Nanobody mutations against a UrcA family protein

A phenylalanine sat among the lysines, tyrosines and small nonpolar residues of a helical surface on the target, a UrcA family protein. This was the site for a 120-residue nanobody binder. All structures and binding effects described here came from computation, and none was measured.

Target sequence: MKLKGALLTIALGATITSAATAQDDGSEVILPLEAQTCSLPAAPARIPDEATYDDLKKAKGNIGTFQAELTSYRECLDSSAESGDLTDGNEIALGQAHNYSVEMEERVAEQFNEAVRSYKERKAAEG

Starting nanobody: EVQLVESGGGLVQPGGSLRLSCTTSTSISSFIDIGWYRQAPGKQRELVASIFAGVFTDYADSMKGRFTISRDNARNTVFLEMNNLTTEDTAVYYCNAFRIPILRGGGDYWGQGTQVTVSS

In silico complex, binder last:
Amino acid sequence: MKLKGALLTIALGATITSAATAQDDGSEVILPLEAQTCSLPAAPARIPDEATYDDLKKAKGNIGTFQAELTSYRECLDSSAESGDLTDGNEIALGQAHNYSVEMEERVAEQFNEAVRSYKERKAAEG
Amino acid sequence: EVQLVESGGGLVQPGGSLRLSCTTSTSISSFIDIGWYRQAPGKQRELVASIFAGVFTDYADSMKGRFTISRDNARNTVFLEMNNLTTEDTAVYYCNAFRIPILRGGGDYWGQGTQVTVSS
């Protein structure tokens, strides 16, 4: 016997396989389910080399829209964090998503400022 | 903090002229855009004229030919010369300056506004 006492142990072995099923301890870095519906906007269209005033005015408007969409995205991430128990991996992923969205925004703003500076320099050279 | 102070508003007869001034607490060249908006009672705020990147002037279609935007960088001042005024030009006129928002800085800066009243 012991048989399935031992069997129980083996069932345990099945249970061992059950026990071997790694608990979902939440270490997987993944957004919580509700945050996976949050929509990260695409970066605006690239600003043409030697942009005209019309190009830059359009880019300013596109960046304003993009920034509003990023604000909505971050609010969506924050709301998802309120709706349930977060794992440690969820919290890491939410932080990464926030940081990435900020990095996108900074890169887009820097590119626009450089395009405006280049435009100003070209106009000065024309005069 | 960026401050914008308008002056030069007042009462004027139809067909008359006014010159508005906006003095900034920082260099005008630090802004992507600087210019003028207006808001009449019960209406939405609308662009009047702006200077983009210090070199390009943009006017609302209805102001072209009547209004002129200019600047004096040494005095940190932007001007709006308004000619041939009509009662439709009655509004509060606001100075606006813009930087691209990065994190918590930048965005739109607004003055308190100056009243322009065109009345016979």

Numbering runs sequentially along each chain, without an antibody scheme. In the starting model, the site's phenylalanine, Phe112, met the binder's Ile32 in CDR1 and Ile100 in CDR3. The binder's Asp33 formed a salt bridge with target Lys60, and CDR2 lay against target Tyr53, Leu56 and Tyr119. Each design was made from, and compared with, the best one so far, called the parent.

Design 1. Mutating Phe98 to Trp in CDR3 gave a binder predicted to be tighter than the parent. The phenylalanine had rested against target Lys60, and the tryptophan kept that contact while also reaching target Phe112. Its larger ring system probably bridged the lysine's hydrocarbon stem and the aromatic side chain, covering more nonpolar surface. Trp98 was carried forward.

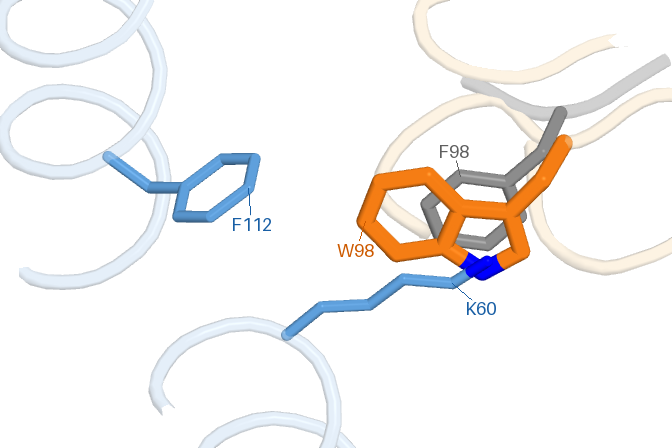
Phe98 to Trp beside target Lys60 and Phe112, with the old side chain in gray, the new one in orange and target residues in blue. The close-ups each come from a single predicted structure, whose polar contacts are dashed; the text follows the consensus of the predictions, so the two can differ.

Design 2. The computed effect of Leu103 to Gly, also in CDR3, was favorable for binding. Leucine had leaned on target Val102, whereas glycine made backbone hydrogen bonds to target Gln67 and Glu105. The binder's Pro101 gained contact with target Ile63, and its Ala53 lost contact with target Tyr119. Removing the bulky side chain may have let the loop's backbone approach these polar partners. Gly103 was kept.

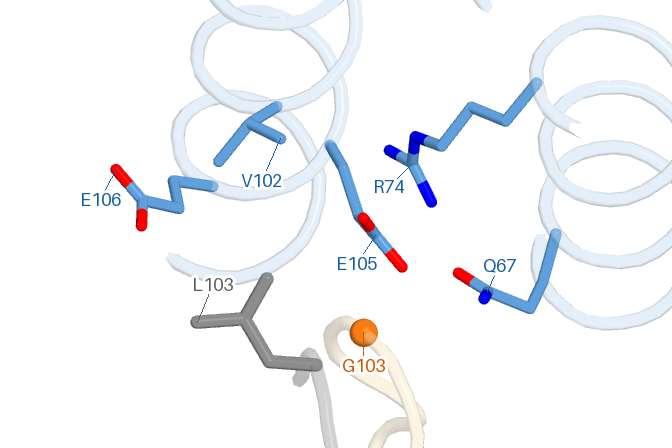
Leu103 to Gly, shown with target Gln67, Arg74, Val102, Glu105 and Glu106.

Design 3. With Ile32 to Gln in CDR1, predicted engagement with the target faded sharply. Isoleucine had sat against target Phe112, but the glutamine variant could not be placed reliably, so its contacts were unknown. A polar amide was probably a poor substitute for a branched hydrocarbon beside that ring. The parent kept Ile32.

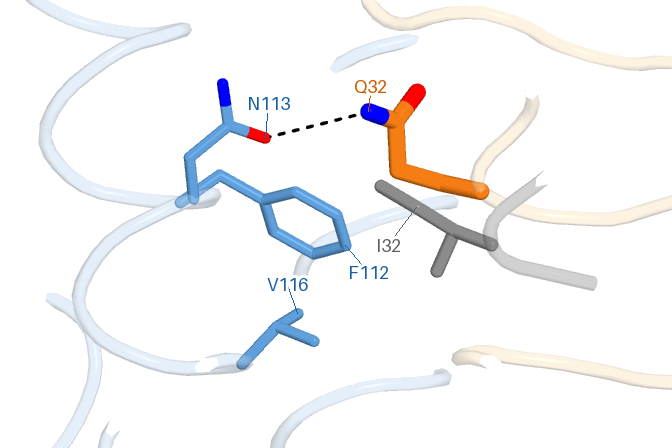
Ile32 to Gln, shown with target Phe112, Asn113 and Val116.

Design 4. When Trp98 to Asp was made, modelled recognition of the target deteriorated severely. No dependable complex emerged to replace the one in which tryptophan spanned target Lys60 and Phe112. Aspartate might in principle pair with the lysine, but it is short, costly to strip of water and unlikely to cover a phenylalanine. The mutation was discarded.

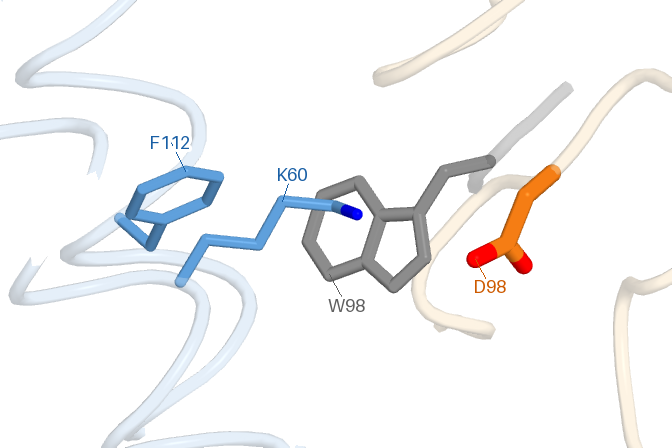
Trp98 to Asp, shown with target Lys60 and Phe112.

Design 5. Returning Trp98 to Phe gave a binder predicted to be far looser than the parent, and its position on the target was uncertain. This fitted the idea that tryptophan's reach to target Phe112 mattered. The contacts did not explain the size of the drop, however, since the starting nanobody had docked with Phe98. This variant differed from the start only by Gly103, so that mutation's benefit may have depended on the tryptophan. Trp98 stayed.

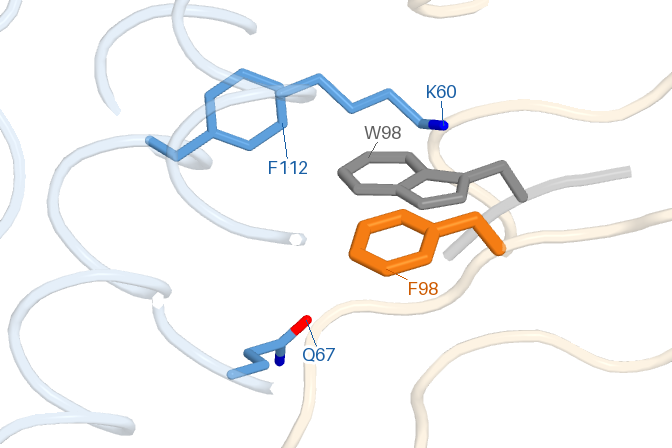
Trp98 to Phe, shown with target Lys60, Gln67 and Phe112.

Design 6. Phe56 to Thr in CDR2 was computed to favor binding. Both residues touched target Tyr53 and Tyr119, but threonine added a hydrogen bond to Tyr119. A small side chain with both a methyl and a hydroxyl plausibly suited tyrosines, which offer a ring and a polar tip. The gain came even though the binder's Gly103 lost its backbone hydrogen bond to target Gln67. Thr56 passed into the new parent.

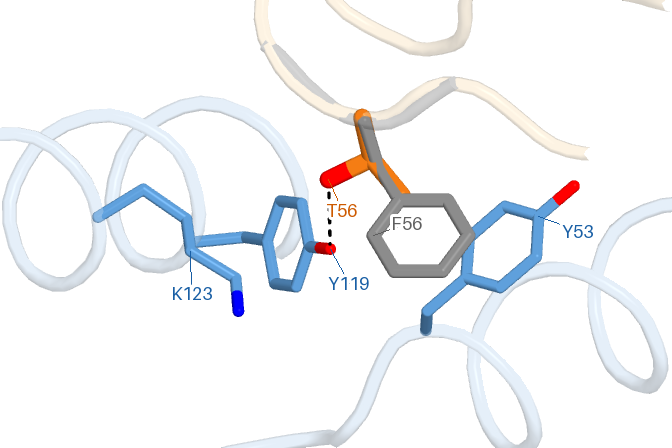
Phe56 to Thr, shown with target Tyr53, Tyr119 and Lys123.

Design 7. The Thr56 to Ile variant's hold on the target was predicted to weaken. Isoleucine still met target Tyr53 and Tyr119 and also reached Lys123, but the hydrogen bond to Tyr119 was gone, as was the contact between that tyrosine and the binder's Phe52. Threonine and isoleucine branch alike, so the comparison suggested that the hydroxyl, and perhaps the smaller size, counted for more than added nonpolar surface. Thr56 was retained.

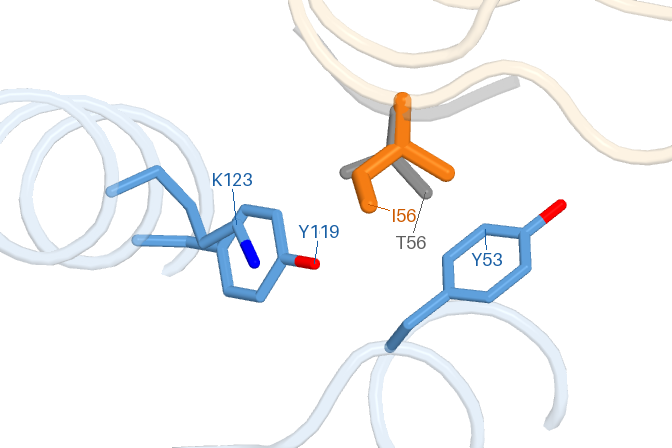
Thr56 to Ile, shown with target Tyr53, Tyr119 and Lys123.

Design 8. With Ser50 to Phe and Asp58 to Leu made together in CDR2, predicted recognition continued about unaltered. Position 50 only grazed target Tyr53 with either side chain. Leu58 still lay against Tyr53 but lacked the aspartate's hydrogen bond to it and its salt bridge with target Lys57. The binder's Val55 took over from Ala53 in touching target Lys120, and Thr56 lost contact with target Tyr53. Either the polar bonds of Asp58 were worth little or other changes offset their loss. Neither mutation was adopted.

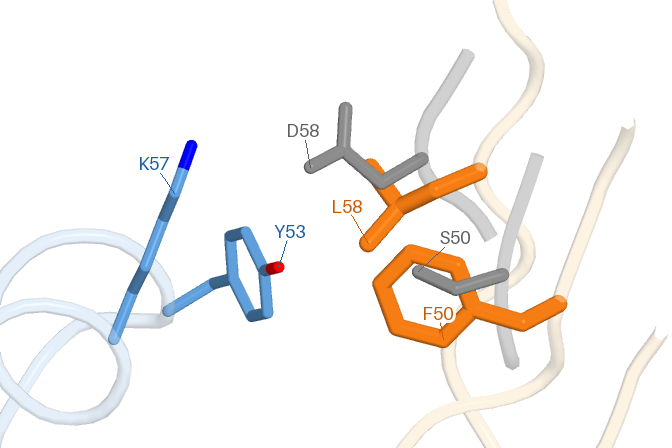
Ser50 to Phe and Asp58 to Leu, shown with target Tyr53 and Lys57.

Design 9. Val55 to Trp in CDR2 left predicted binding practically indistinguishable from the parent's. Valine had touched target Tyr119 and Lys123. Tryptophan kept Lys123 and exchanged Tyr119 for Ala124, while the binder's Thr56 stopped nestling against Tyr119. The large ring seemed to shift contact along the target without improving it, and Val55 remained.

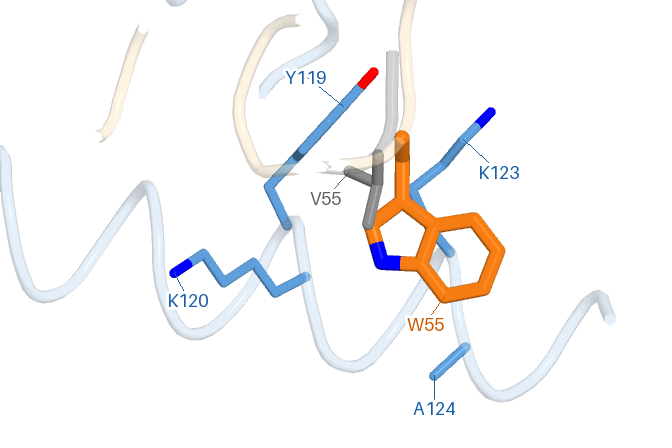
Val55 to Trp, shown with target Tyr119, Lys120, Lys123 and Ala124.

Design 10. The combination of Thr56 to Met and Trp98 to Gln was computed to be strongly unfavorable for binding, and it yielded no trustworthy arrangement of the complex. It removed both the hydroxyl that had bonded to target Tyr119 and the ring that had spanned target Lys60 and Phe112. Earlier replacements of each residue had been costly, so the loss could not be assigned to either mutation alone. Both were dropped.

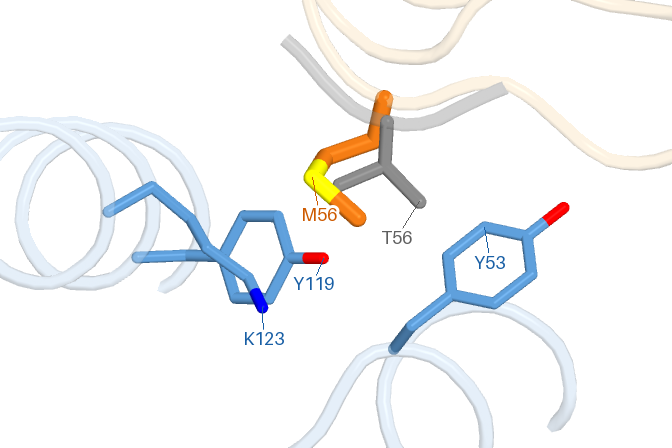
Thr56 to Met, laid onto the parent's pose, with target Tyr53, Tyr119 and Lys123.

Design 11. After Phe52 to Ile in CDR2, modelled engagement fell steeply. The phenylalanine had fitted among target Tyr53, Leu56 and Tyr119, and the variant had no well-defined docking position. Nonpolar character alone was apparently insufficient here, perhaps because a branched side chain could not match the reach and flat face of a ring. The parent was unchanged.

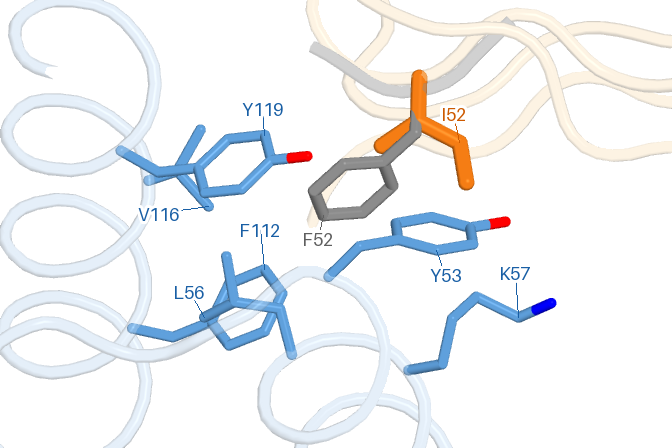
Phe52 to Ile, laid onto the parent's pose, with target Tyr53, Leu56, Lys57, Phe112, Val116 and Tyr119.

Design 12. When Phe52 to Gly was made, predicted recognition deteriorated greatly, again without a credible model of the complex. Glycine offered no side chain to fill the space among target Tyr53, Leu56 and Tyr119, and it may also have loosened the loop. Together with the isoleucine result, this pointed to the aromatic ring as an anchor for CDR2. Phe52 was kept.

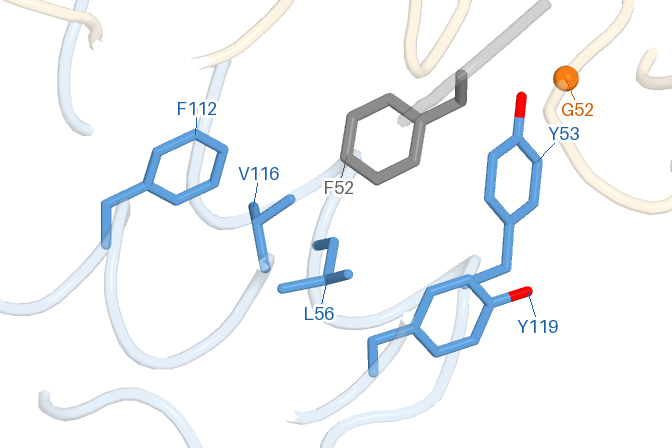
Phe52 to Gly, shown with target Tyr53, Leu56, Phe112, Val116 and Tyr119.

Design 13. Pro101 to Arg in CDR3 gave a binder expected to be tighter than the parent. Proline had rested on target Ile63 and Gln67, whereas arginine made a backbone hydrogen bond to Gln67. The binder's Ile102 moved from target Ala109 to Glu106, and its Ile100 lost contact with target Ile63. No salt bridge appeared for the arginine, so the benefit may have come from freeing the backbone of proline's ring and letting the loop resettle. Arg101 was carried forward.

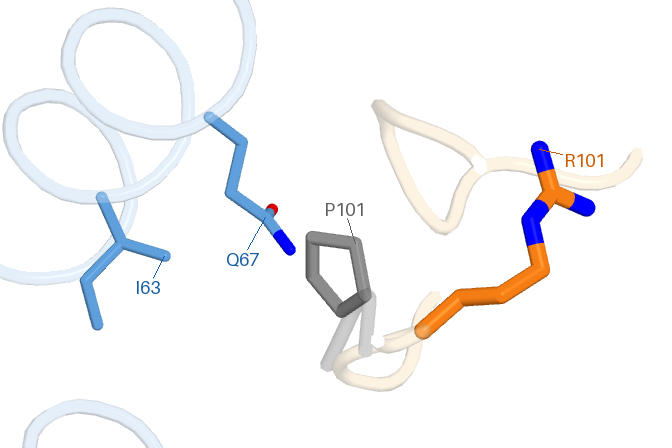
Pro101 to Arg, shown with target Ile63 and Gln67.

Design 14. Gly105 to Pro and Gly106 to Thr, made together in CDR3, had a favorable computed effect on binding. Gly105 had only brushed target Thr71, and proline settled against it. Gly106 had skimmed target Gln67, while threonine had no consistent partner. The binder's Ile100 also regained contact with target Ile63. Replacing flexible glycines may have steadied the loop, though neither mutation was tested alone. Both entered the parent.

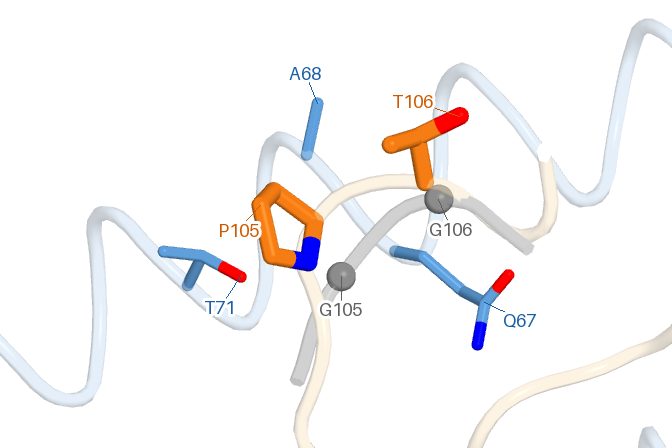
Gly105 to Pro and Gly106 to Thr, shown with target Gln67, Ala68 and Thr71.

Design 15. The Ile102 to Leu variant's predicted engagement remained about steady. Either side chain at this CDR3 position lay along target Glu105 and Glu106, and elsewhere the binder's Val55 picked up contact with target Lys120. The glutamates' stems seemed to accept both isomers regardless of branching. Ile102 stayed in place.

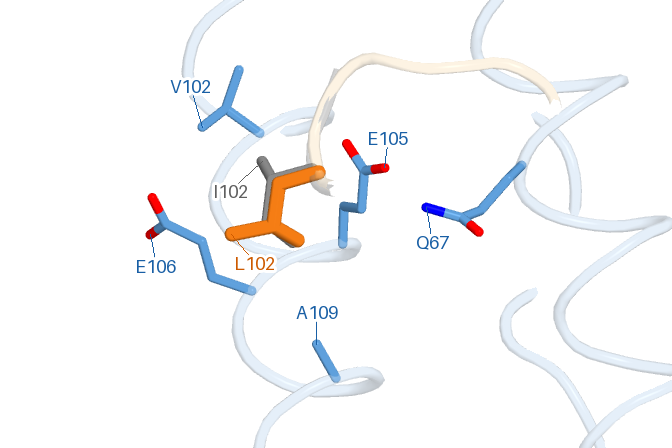
Ile102 to Leu, shown with target Gln67, Val102, Glu105, Glu106 and Ala109.

Design 16. With Ile100 to Tyr and Gly107 to Thr in CDR3, modelled recognition worsened greatly. Ile100 had touched target Ile63, Ala109 and Phe112. Tyrosine kept Ile63 and Ala109, added Gln67, Glu105 and Val108, and hydrogen-bonded to the backbone of Glu105, but it lost Phe112. The binder's Ile102 regained target Ala109, while Thr107 had no stable contact where glycine had grazed target Gln67. The wider set of contacts may not have made up for leaving Phe112, or the loop may have needed its glycine. Neither mutation was kept.

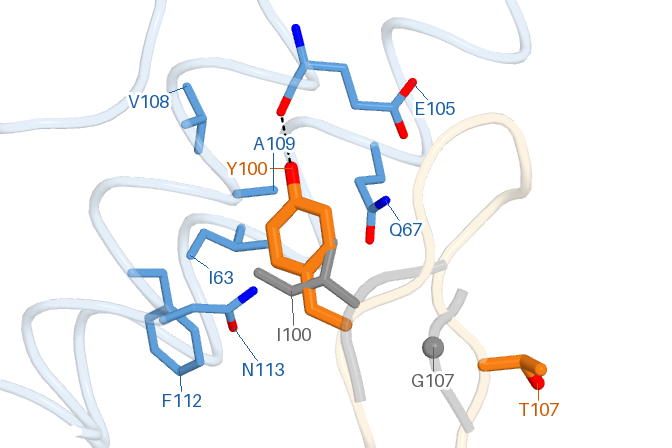
Ile100 to Tyr and Gly107 to Thr, shown with target Ile63, Gln67, Glu105, Val108, Ala109, Phe112 and Asn113.

Design 17. Gly103 to Ser gave predicted binding much the same as the parent's. Both residues made the backbone hydrogen bond to target Glu105 that leucine had lacked. The position therefore seemed to need a small residue, though not necessarily glycine. The parent kept Gly103.

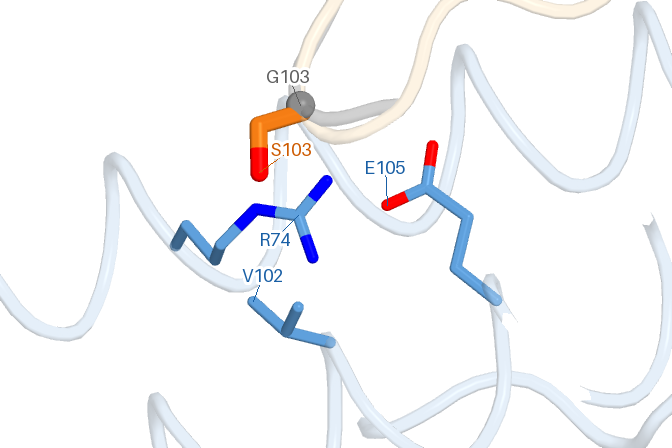
Gly103 to Ser, shown with target Arg74, Val102 and Glu105.

The best overall was design 14, which carried Phe56 to Thr, Phe98 to Trp, Pro101 to Arg, Leu103 to Gly, Gly105 to Pro and Gly106 to Thr. It was predicted to bind far better than the starting nanobody, and its interface was modelled with confidence.

Final nanobody: EVQLVESGGGLVQPGGSLRLSCTTSTSISSFIDIGWYRQAPGKQRELVASIFAGVTTDYADSMKGRFTISRDNARNTVFLEMNNLTTEDTAVYYCNAWRIRIGRPTGDYWGQGTQVTVSS

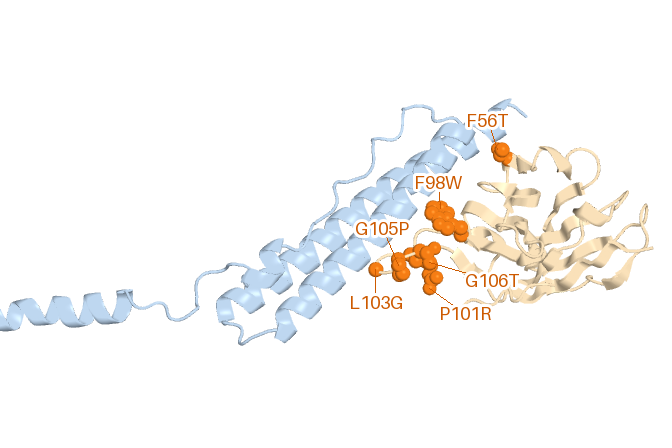
The whole final complex, with the target in pale blue, the binder in pale orange and side chains that differ from the start as orange spheres.

The predictions favored a binder that surrounded target Phe112 with nonpolar side chains: isoleucine at 32, tryptophan at 98 and, less certainly, isoleucine at 100. Around target Tyr53 and Tyr119, they favored an aromatic ring at binder position 52 and a small hydroxyl-bearing residue at 56. In CDR3, they favored backbone hydrogen bonds from Arg101 to target Gln67 and from a small residue at 103 to target Glu105, along with Pro105 and Thr106 as a pair. Binder positions 55 and 102, and 50 and 58 together, tolerated the changes tried without gain. The salt bridge from the binder's Asp33 to target Lys60 remained in the final model but was never tested.

The predictions argued against a polar residue at 32, smaller or polar replacements for Trp98, loss of the ring at 52, purely nonpolar bulk at 56, leucine at 103, and Tyr100 combined with Thr107.